The starting design was a 92-residue minibinder of three helices, set against the smooth muscle isoform of myosin light polypeptide 6. Its third helix lay along a largely hydrophobic face of the target, with the second helix helping from the side. All structures and outcomes described here come from computation, and none was measured in a lab.

Target sequence: MCDFTEDQTAEFKEAFQLFDRTGDGKILYSQCGDVMRALGQNPTNAEVLKVLGNPKSDEMNVKVLDFEHFLPMLQTVAKNKDQGTYEDYVEGLRVFDKEGNGTVMGAEIRHVLVTLGEKMTEEEVEMLVAGHEDSNGCINYEELVRMVLNG

Starting binder: SLSEEEIEEIKEKVIEEFYELIERMAPEISVELIEELMEMLGELLSELLAEIAEEEGLSVEDVKEYFLPRLLAFLRFMFLILRQMEERRRHN

In silico complex, binder last:
Amino acid sequence: MCDFTEDQTAEFKEAFQLFDRTGDGKILYSQCGDVMRALGQNPTNAEVLKVLGNPKSDEMNVKVLDFEHFLPMLQTVAKNKDQGTYEDYVEGLRVFDKEGNGTVMGAEIRHVLVTLGEKMTEEEVEMLVAGHEDSNGCINYEELVRMVLNG
Amino acid sequence: SLSEEEIEEIKEKVIEEFYELIERMAPEISVELIEELMEMLGELLSELLAEIAEEEGLSVEDVKEYFLPRLLAFLRFMFLILRQMEERRRHN
Repeated sequence: MCDFTEDQTAEFKEAFQLFDRTGDGKILYSQCGDVMRALGQNPTNAEVLKVLGNPKSDEMNVKVLDFEHFLPMLQTVAKNKDQGTYEDYVEGLRVFDKEGNGTVMGAEIRHVLVTLGEKMTEEEVEMLVAGHEDSNGCINYEELVRMVLNG
Repeated sequence: SLSEEEIEEIKEKVIEEFYELIERMAPEISVELIEELMEMLGELLSELLAEIAEEEGLSVEDVKEYFLPRLLAFLRFMFLILRQMEERRRHN
């Protein structure tokens, strides 16, 4: 969900290079979290270990990482930071719940998805939405959020 | 109640926030699609602000504190759905 621009990527590479103590274009796995934090992310140690592939503790000061492999890991951490919670999404959809009954019009969801999804067909969007619409064309958005977050 | 000037300021702020969100989350989107999205947002905002203008006791700060984060959360959710659909297409 968060793709970096070329200007951002160049900035990140400059910062990465400051942590490259040997000048060979690589950092230790144990430095990965520090570099991410220097770039404005606040991952937990567990999140850092997960994006590194859950390495063993004795690998952390042995294995190295170049920028080409670091950048996608930073993107993953940044996307997690931008991801909302179940409650966030429900409150967002509630803005469109004019009757206060826990539903929104499926037509509104289709319109937004077709507009934002330039290459998504109405048929693809319909397959997502149709299973959750009642006879009035309304969708229970708590169910929709749970489905999307579980899927 | 909100004045016309306050309503326009709120619209401009919300549109700016969504534009920045789109640039951050989907920088590959074409100018034409961005224009369609801003038109859709303008229509949604006009509807919401008309309802808000009928309510008493709401300030510009209340609208910014209450509605703006919820509209951004809605947009994030829509992008999450689109990303999942795109991933499923790649695996087919």

Binder residues F74, F77, M78, I81 and L82 formed the heart of the interface, meeting target side chains such as L93, V112, L113 and V148. On either side, the binder's R70 and R89 made salt bridges to the target's E91 and E124. Each round changed the best design so far, called the baseline.

## Round 1: E51→I and F77→I

Binder E51 only grazed target K98, whereas F77 nestled among the target's Y89, L93, L144, V145 and V148. Changing both to isoleucine was predicted to destabilize the complex. I77 no longer reached target L93 or L144, so an underfilled pocket is the likely cause, though the two substitutions were not separated.

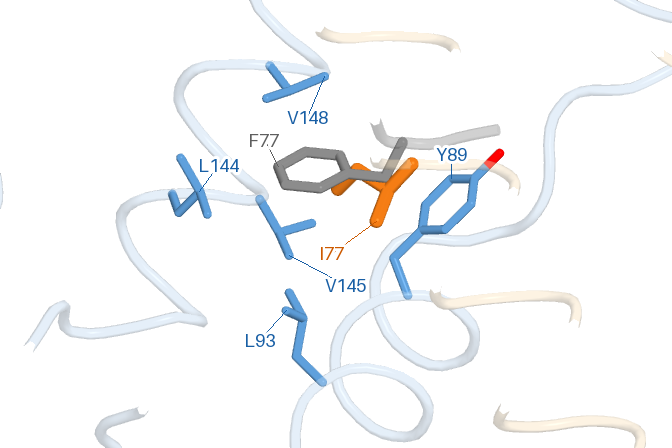
F77→I beside target Y89, L93, L144, V145 and V148, with the old side chain gray, the new one orange and target residues blue. Here and below, any dashes link polar atoms that lie close in one sampled model; the description keeps to bonds found in a majority of the models.

## Round 2: R70→V

On the binder's third helix, R70 rested against target E91 and V95, pairing its charge with the former. The valine variant was predicted to bind far better and became the baseline. V70 kept both neighbors without the salt bridge, and the binder shifted, bringing first-helix I15 onto target V95 and F96, and F18 onto F96. A compact, nonpolar side chain may have allowed this new seating where a long, charged one did not.

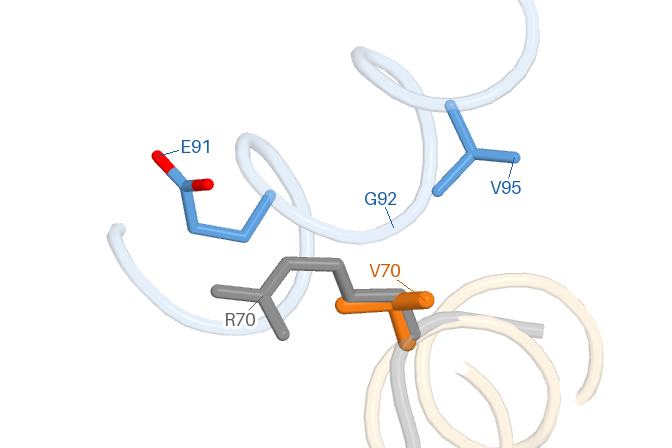
R70→V with target E91, G92 and V95.

## Round 3: F77→V

Valine replaced the binder's F77 ring in the pocket between target Y89, L93 and V148. This was predicted to destabilize the complex severely. V77 made no lasting contact, and the binder moved. As with isoleucine, the side chain was probably too short for the pocket, however hydrophobic.

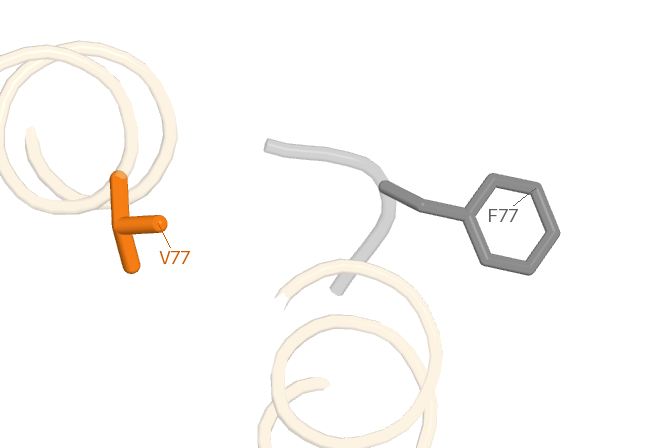
F77→V in superimposed binders, with no target residue near enough to draw.

## Round 4: R76→I

Binder R76, which only brushed target Y89, became isoleucine. Predicted binding was far worse, and the binder could not be placed reliably. So light a contact does not explain the result, although a beta-branched residue may suit this helix less well than arginine.

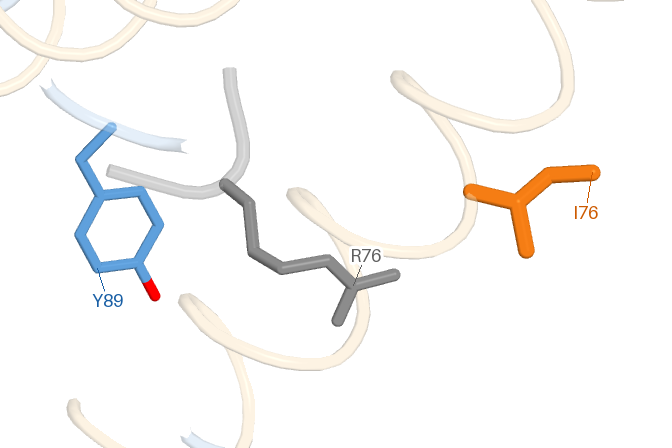
R76→I near target Y89, with the variant laid onto the baseline pose.

## Round 5: R76→P and L82→V

Binder R76 sat at the edge of target Y89, while L82 lay against target L113, L116 and M120. Together, the substitutions were predicted to destabilize the complex greatly. No dependable pose emerged. Proline can break a helix and valine shortens the reach of leucine, so either could have contributed.

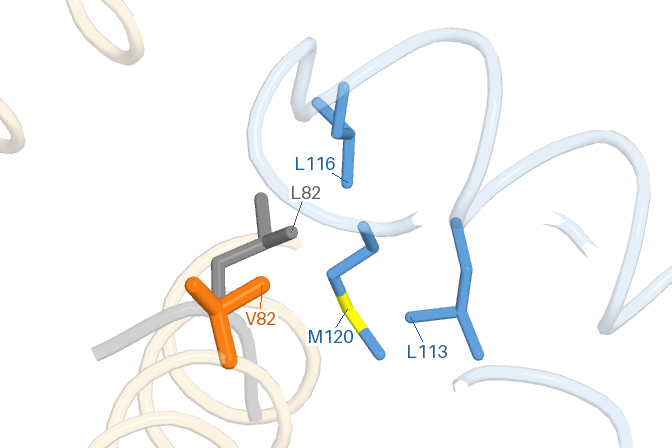
L82→V with target L113, L116 and M120.

## Round 6: V31→N

V31, in the loop after the binder's first helix, had no consistent contact with the target. With asparagine there, the design was predicted to bind much worse. N31 also stayed clear, but the binder shifted, lifting I15 and F18 away and bringing L37 onto target T115 and L116. The valine may help position the helices from within the binder.

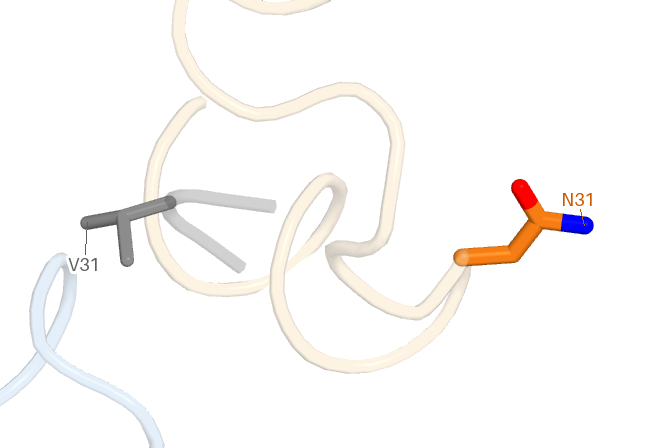
V31→N in overlaid binders, with no target residue within drawing range.

## Round 7: E23→Q

The binder's E23 formed a hydrogen bond with target H111. Glutamine, similar in shape but uncharged, was predicted to destabilize the complex strongly. Q23 lost the bond, and binder I15 and F18 left their hydrophobic patch. A carboxylate is plausibly the better partner for this histidine, helping tether the first helix.

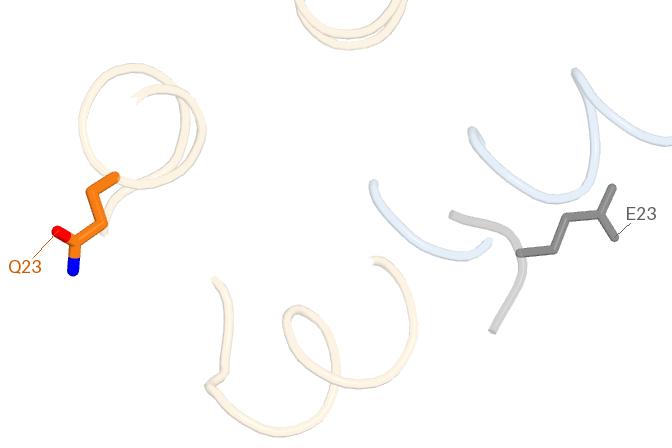
E23→Q in superimposed binders, with no target residue close enough to show.

## Round 8: L71→E and F79→L

Binder L71 touched target F96, and F79 touched target L116. The double variant was predicted to bind worse. E71 made no stable contact, L79 only skimmed L116, and the bond from binder E23 to target H111 disappeared. Both a charge beside an aromatic ring and a smaller side chain at 79 could have loosened the packing.

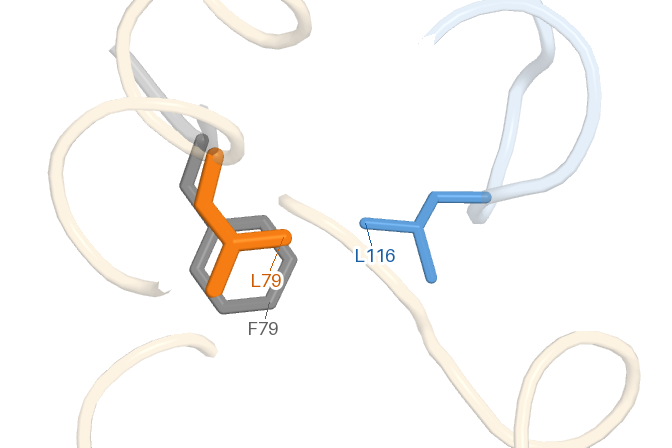
F79→L beside target L116.

## Round 9: R89→V

Near the binder's C-terminus, R89 hydrogen-bonded to the backbone of target E118 and K119 and formed a salt bridge with E124. Valine here was predicted to bind far worse. It held none of those partners, and the binder moved, losing its I15 and F18 contacts. Unlike position 70, this site seems to need arginine's reach and polar tip.

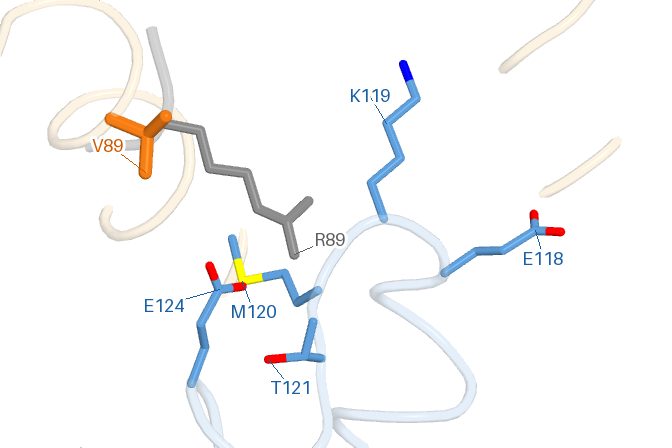
R89→V with target E118, K119, M120, T121 and E124.

## Round 10: D62→E and L71→A

Binder D62 had no regular partner on the target, while L71 leaned on target F96. The pair of substitutions was predicted to destabilize the complex markedly. Neither new residue engaged the target, and binder I15 and F18 also left F96. This fits round 8 in suggesting a role for leucine at 71, though neither round isolated it.

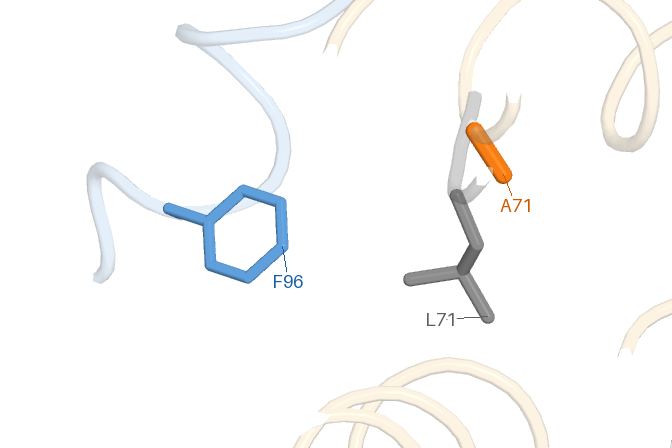
L71→A beside target F96.

## Round 11: V70→R and M85→R

Binder V70 lay against target E91 and V95, and M85 against target M120 and E124. With arginine at both positions, predicted binding was much worse. R70 regained its salt bridge, R85 kept only M120, and binder I15 and F18 disengaged. Undoing round 2 could account for this, leaving the effect of M85→R uncertain.

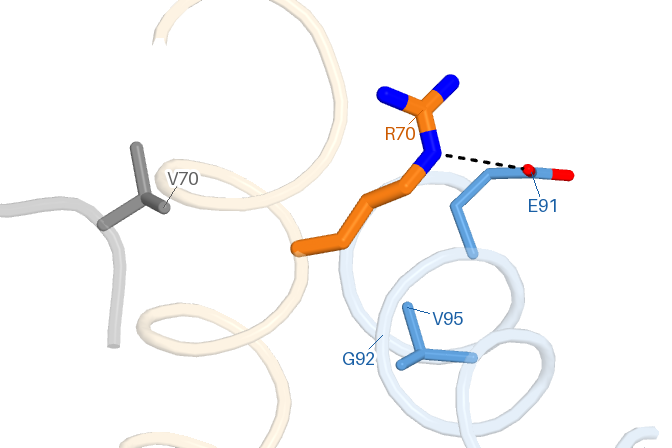
V70→R in overlaid binders, with target E91, G92 and V95.

## Round 12: E86→H

The binder's E86 sat close to another negative charge, target E118. Substituting histidine was predicted to destabilize the complex substantially. The like-charge pairing was gone, but H86 found no steady partner and the binder shifted, taking I15 and F18 off the target. The local contacts do not explain why.

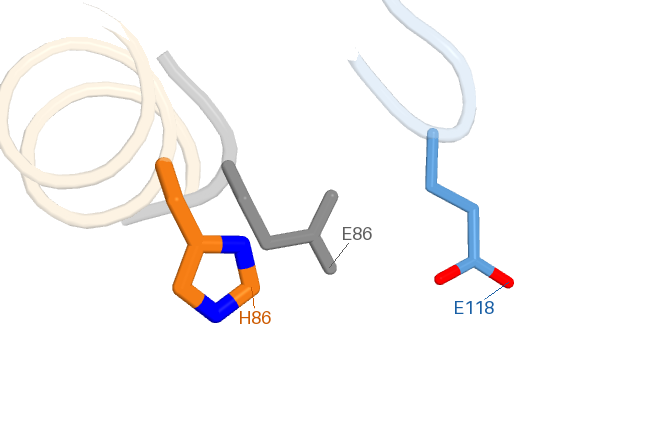
E86→H near target E118.

## Round 13: R89→L

Leucine was next to replace binder R89, with its backbone hydrogen bonds and salt bridge to target E124. The variant was predicted to bind far worse. L89 did rest on target M120 and E124, but the polar bonds vanished and the pose changed. Together with round 9, this suggests that nonpolar contact is a poor substitute for those bonds.

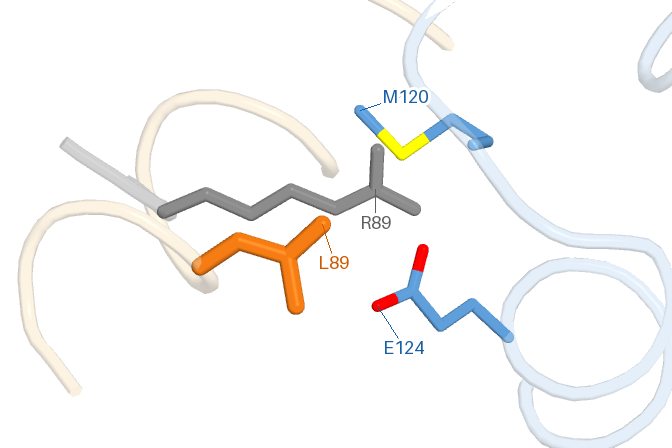
R89→L in superimposed binders, with target M120 and E124.

## Round 14: L37→S and R83→Q

In the baseline, neither L37 on the binder's second helix nor R83 on its third consistently touched the target. These substitutions were predicted to stabilize the complex, and both joined V70 in the new baseline. S37 and Q83 also stayed off the target, but binder K11 gained contact with target V95, and L82 with target G117.

The cause was probably indirect. L37 had met target L116 in the starting design and several poorer variants, so serine may discourage that seating. R83 had initially been near target K79, so losing its charge might also help. Neither substitution was tested alone.

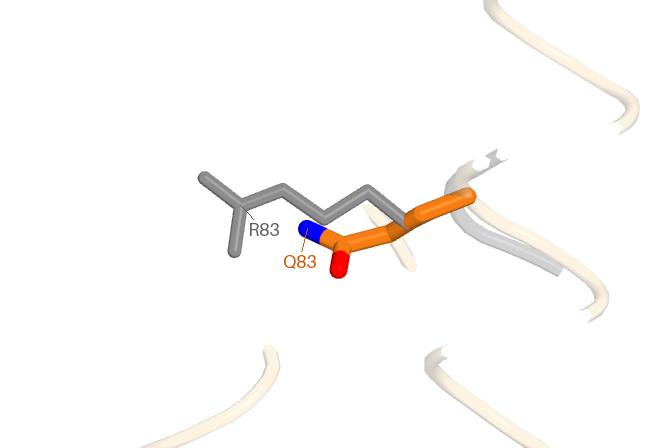
R83→Q, with no target residue near enough to draw.

## Round 15: I22→Y and F67→Y

Binder I22 sat against target T115 and L116, while F67 just reached target V95. Two tyrosines were predicted to bind worse. Y22 nevertheless kept its neighbors and added hydrogen bonds to the backbone of target V112 and L116, and Y67 remained peripheral. Binder Y19 lost target V112, and A26 lost target T115, hinting that the larger ring crowded the first helix, though Y67 may share the blame.

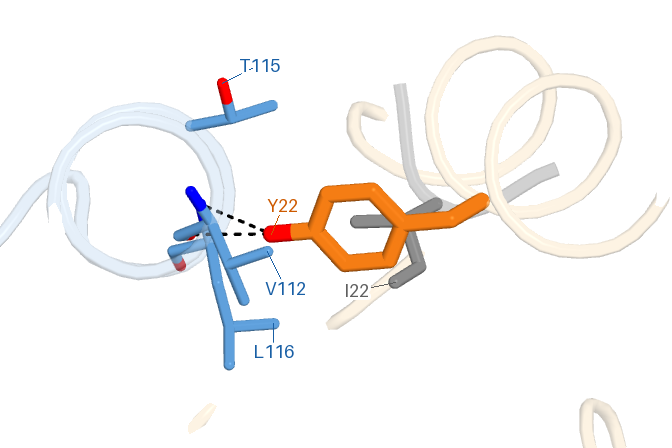
I22→Y with target V112, T115 and L116.

## Round 16: I22→H

This time binder I22, the partner of target T115 and L116, was changed alone. Histidine was predicted to destabilize the complex sharply. H22 made no lasting contact, and binder K11 and I15 came away as the pose shifted. Both trials at this position are consistent with a preference for a compact aliphatic side chain over a ring with polar atoms.

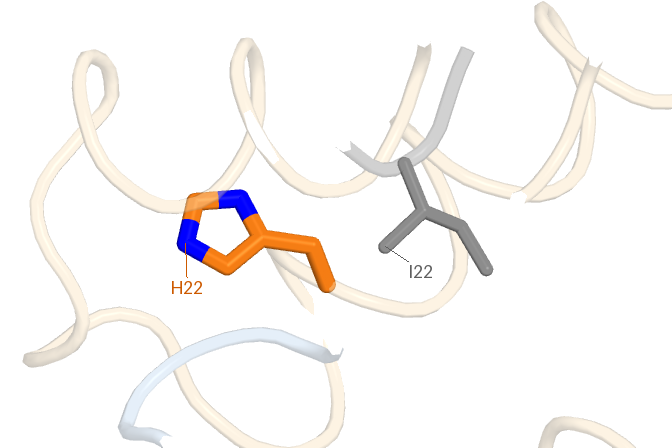
I22→H in overlaid binders, with no target residue close enough to show.

## Round 17: E23→R and F77→W

Binder E23 bonded to target H111, and F77 filled the pocket lined by target L93 and L144. The combination was predicted to bind much worse, with no trustworthy placement on the target. Reversing the charge may have cost the histidine bond, and tryptophan may be too bulky for the pocket, but their effects cannot be told apart.

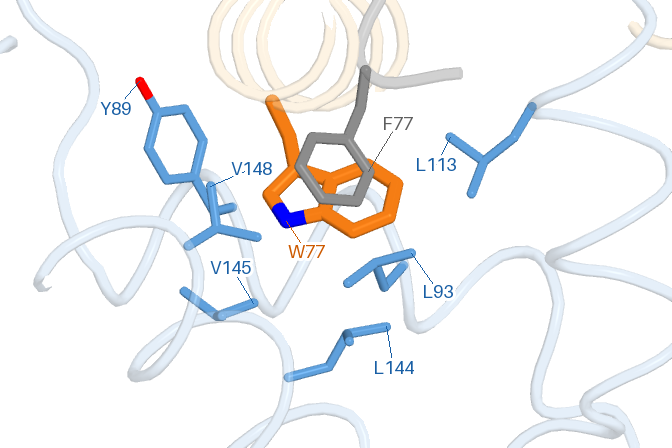
F77→W with target Y89, L93, L113, L144, V145 and V148.

## Round 18: I15→K

Binder I15 covered target V95 and F96. Lysine in its place was predicted to destabilize the complex greatly. K15 found no stable contact, and the binder moved, pulling F18 and Y19 from target F96. Burying a charge against this nonpolar patch was probably too costly.

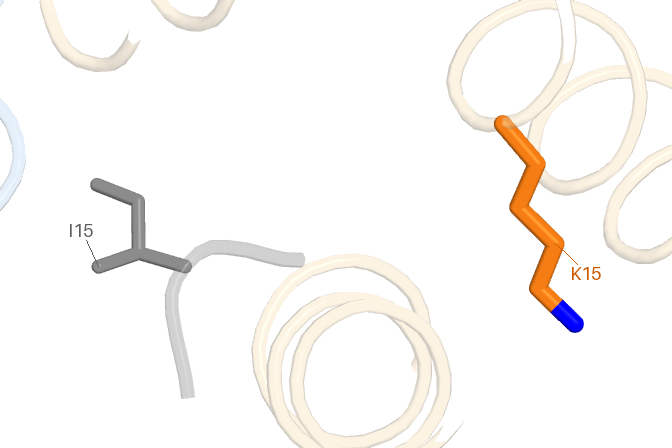
I15→K in superimposed binders, with no target residue within drawing range.

## What the target wants

The best design was the round 14 baseline, carrying L37→S, R70→V and R83→Q. It was predicted to bind far better than the start, with a confidently modelled interface.

Final binder: SLSEEEIEEIKEKVIEEFYELIERMAPEISVELIEESMEMLGELLSELLAEIAEEEGLSVEDVKEYFLPVLLAFLRFMFLILQQMEERRRHN

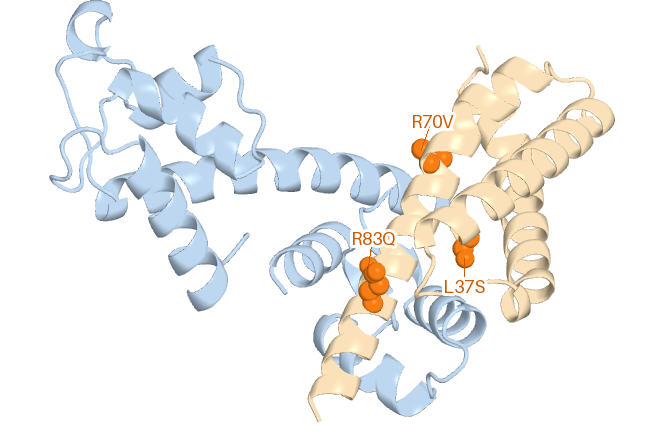
The final complex, with the target pale blue, the binder pale orange and side chains that differ from the start as orange spheres.

The predictions favor a hydrophobic core on the binder's third helix, made of F74, F77, M78, I81 and L82. Phenylalanine suited position 77 best, facing target Y89, L93, L144, V145 and V148. At 70, a small nonpolar valine was preferred to arginine, despite the lost salt bridge.

They also favor engaging the first helix. Binder I15 and F18, supported by third-helix L71, covered the patch at target V95 and F96, while aliphatic I22 met target T115 and L116. Polar anchors completed the interface: glutamate at binder 23 for target H111, and arginine at binder 89 for target E124. Away from the contact surface, neutral polar residues at 37 and 83 were favored as a pair.

The computed results argue against shrinking binder F77, putting charge against the target's V95 and F96 patch, or trading polar anchors for nonpolar contact. They also favor keeping binder V31, R76 and E86, where substitutions were costly even though the original residues made little or no favorable contact with the target.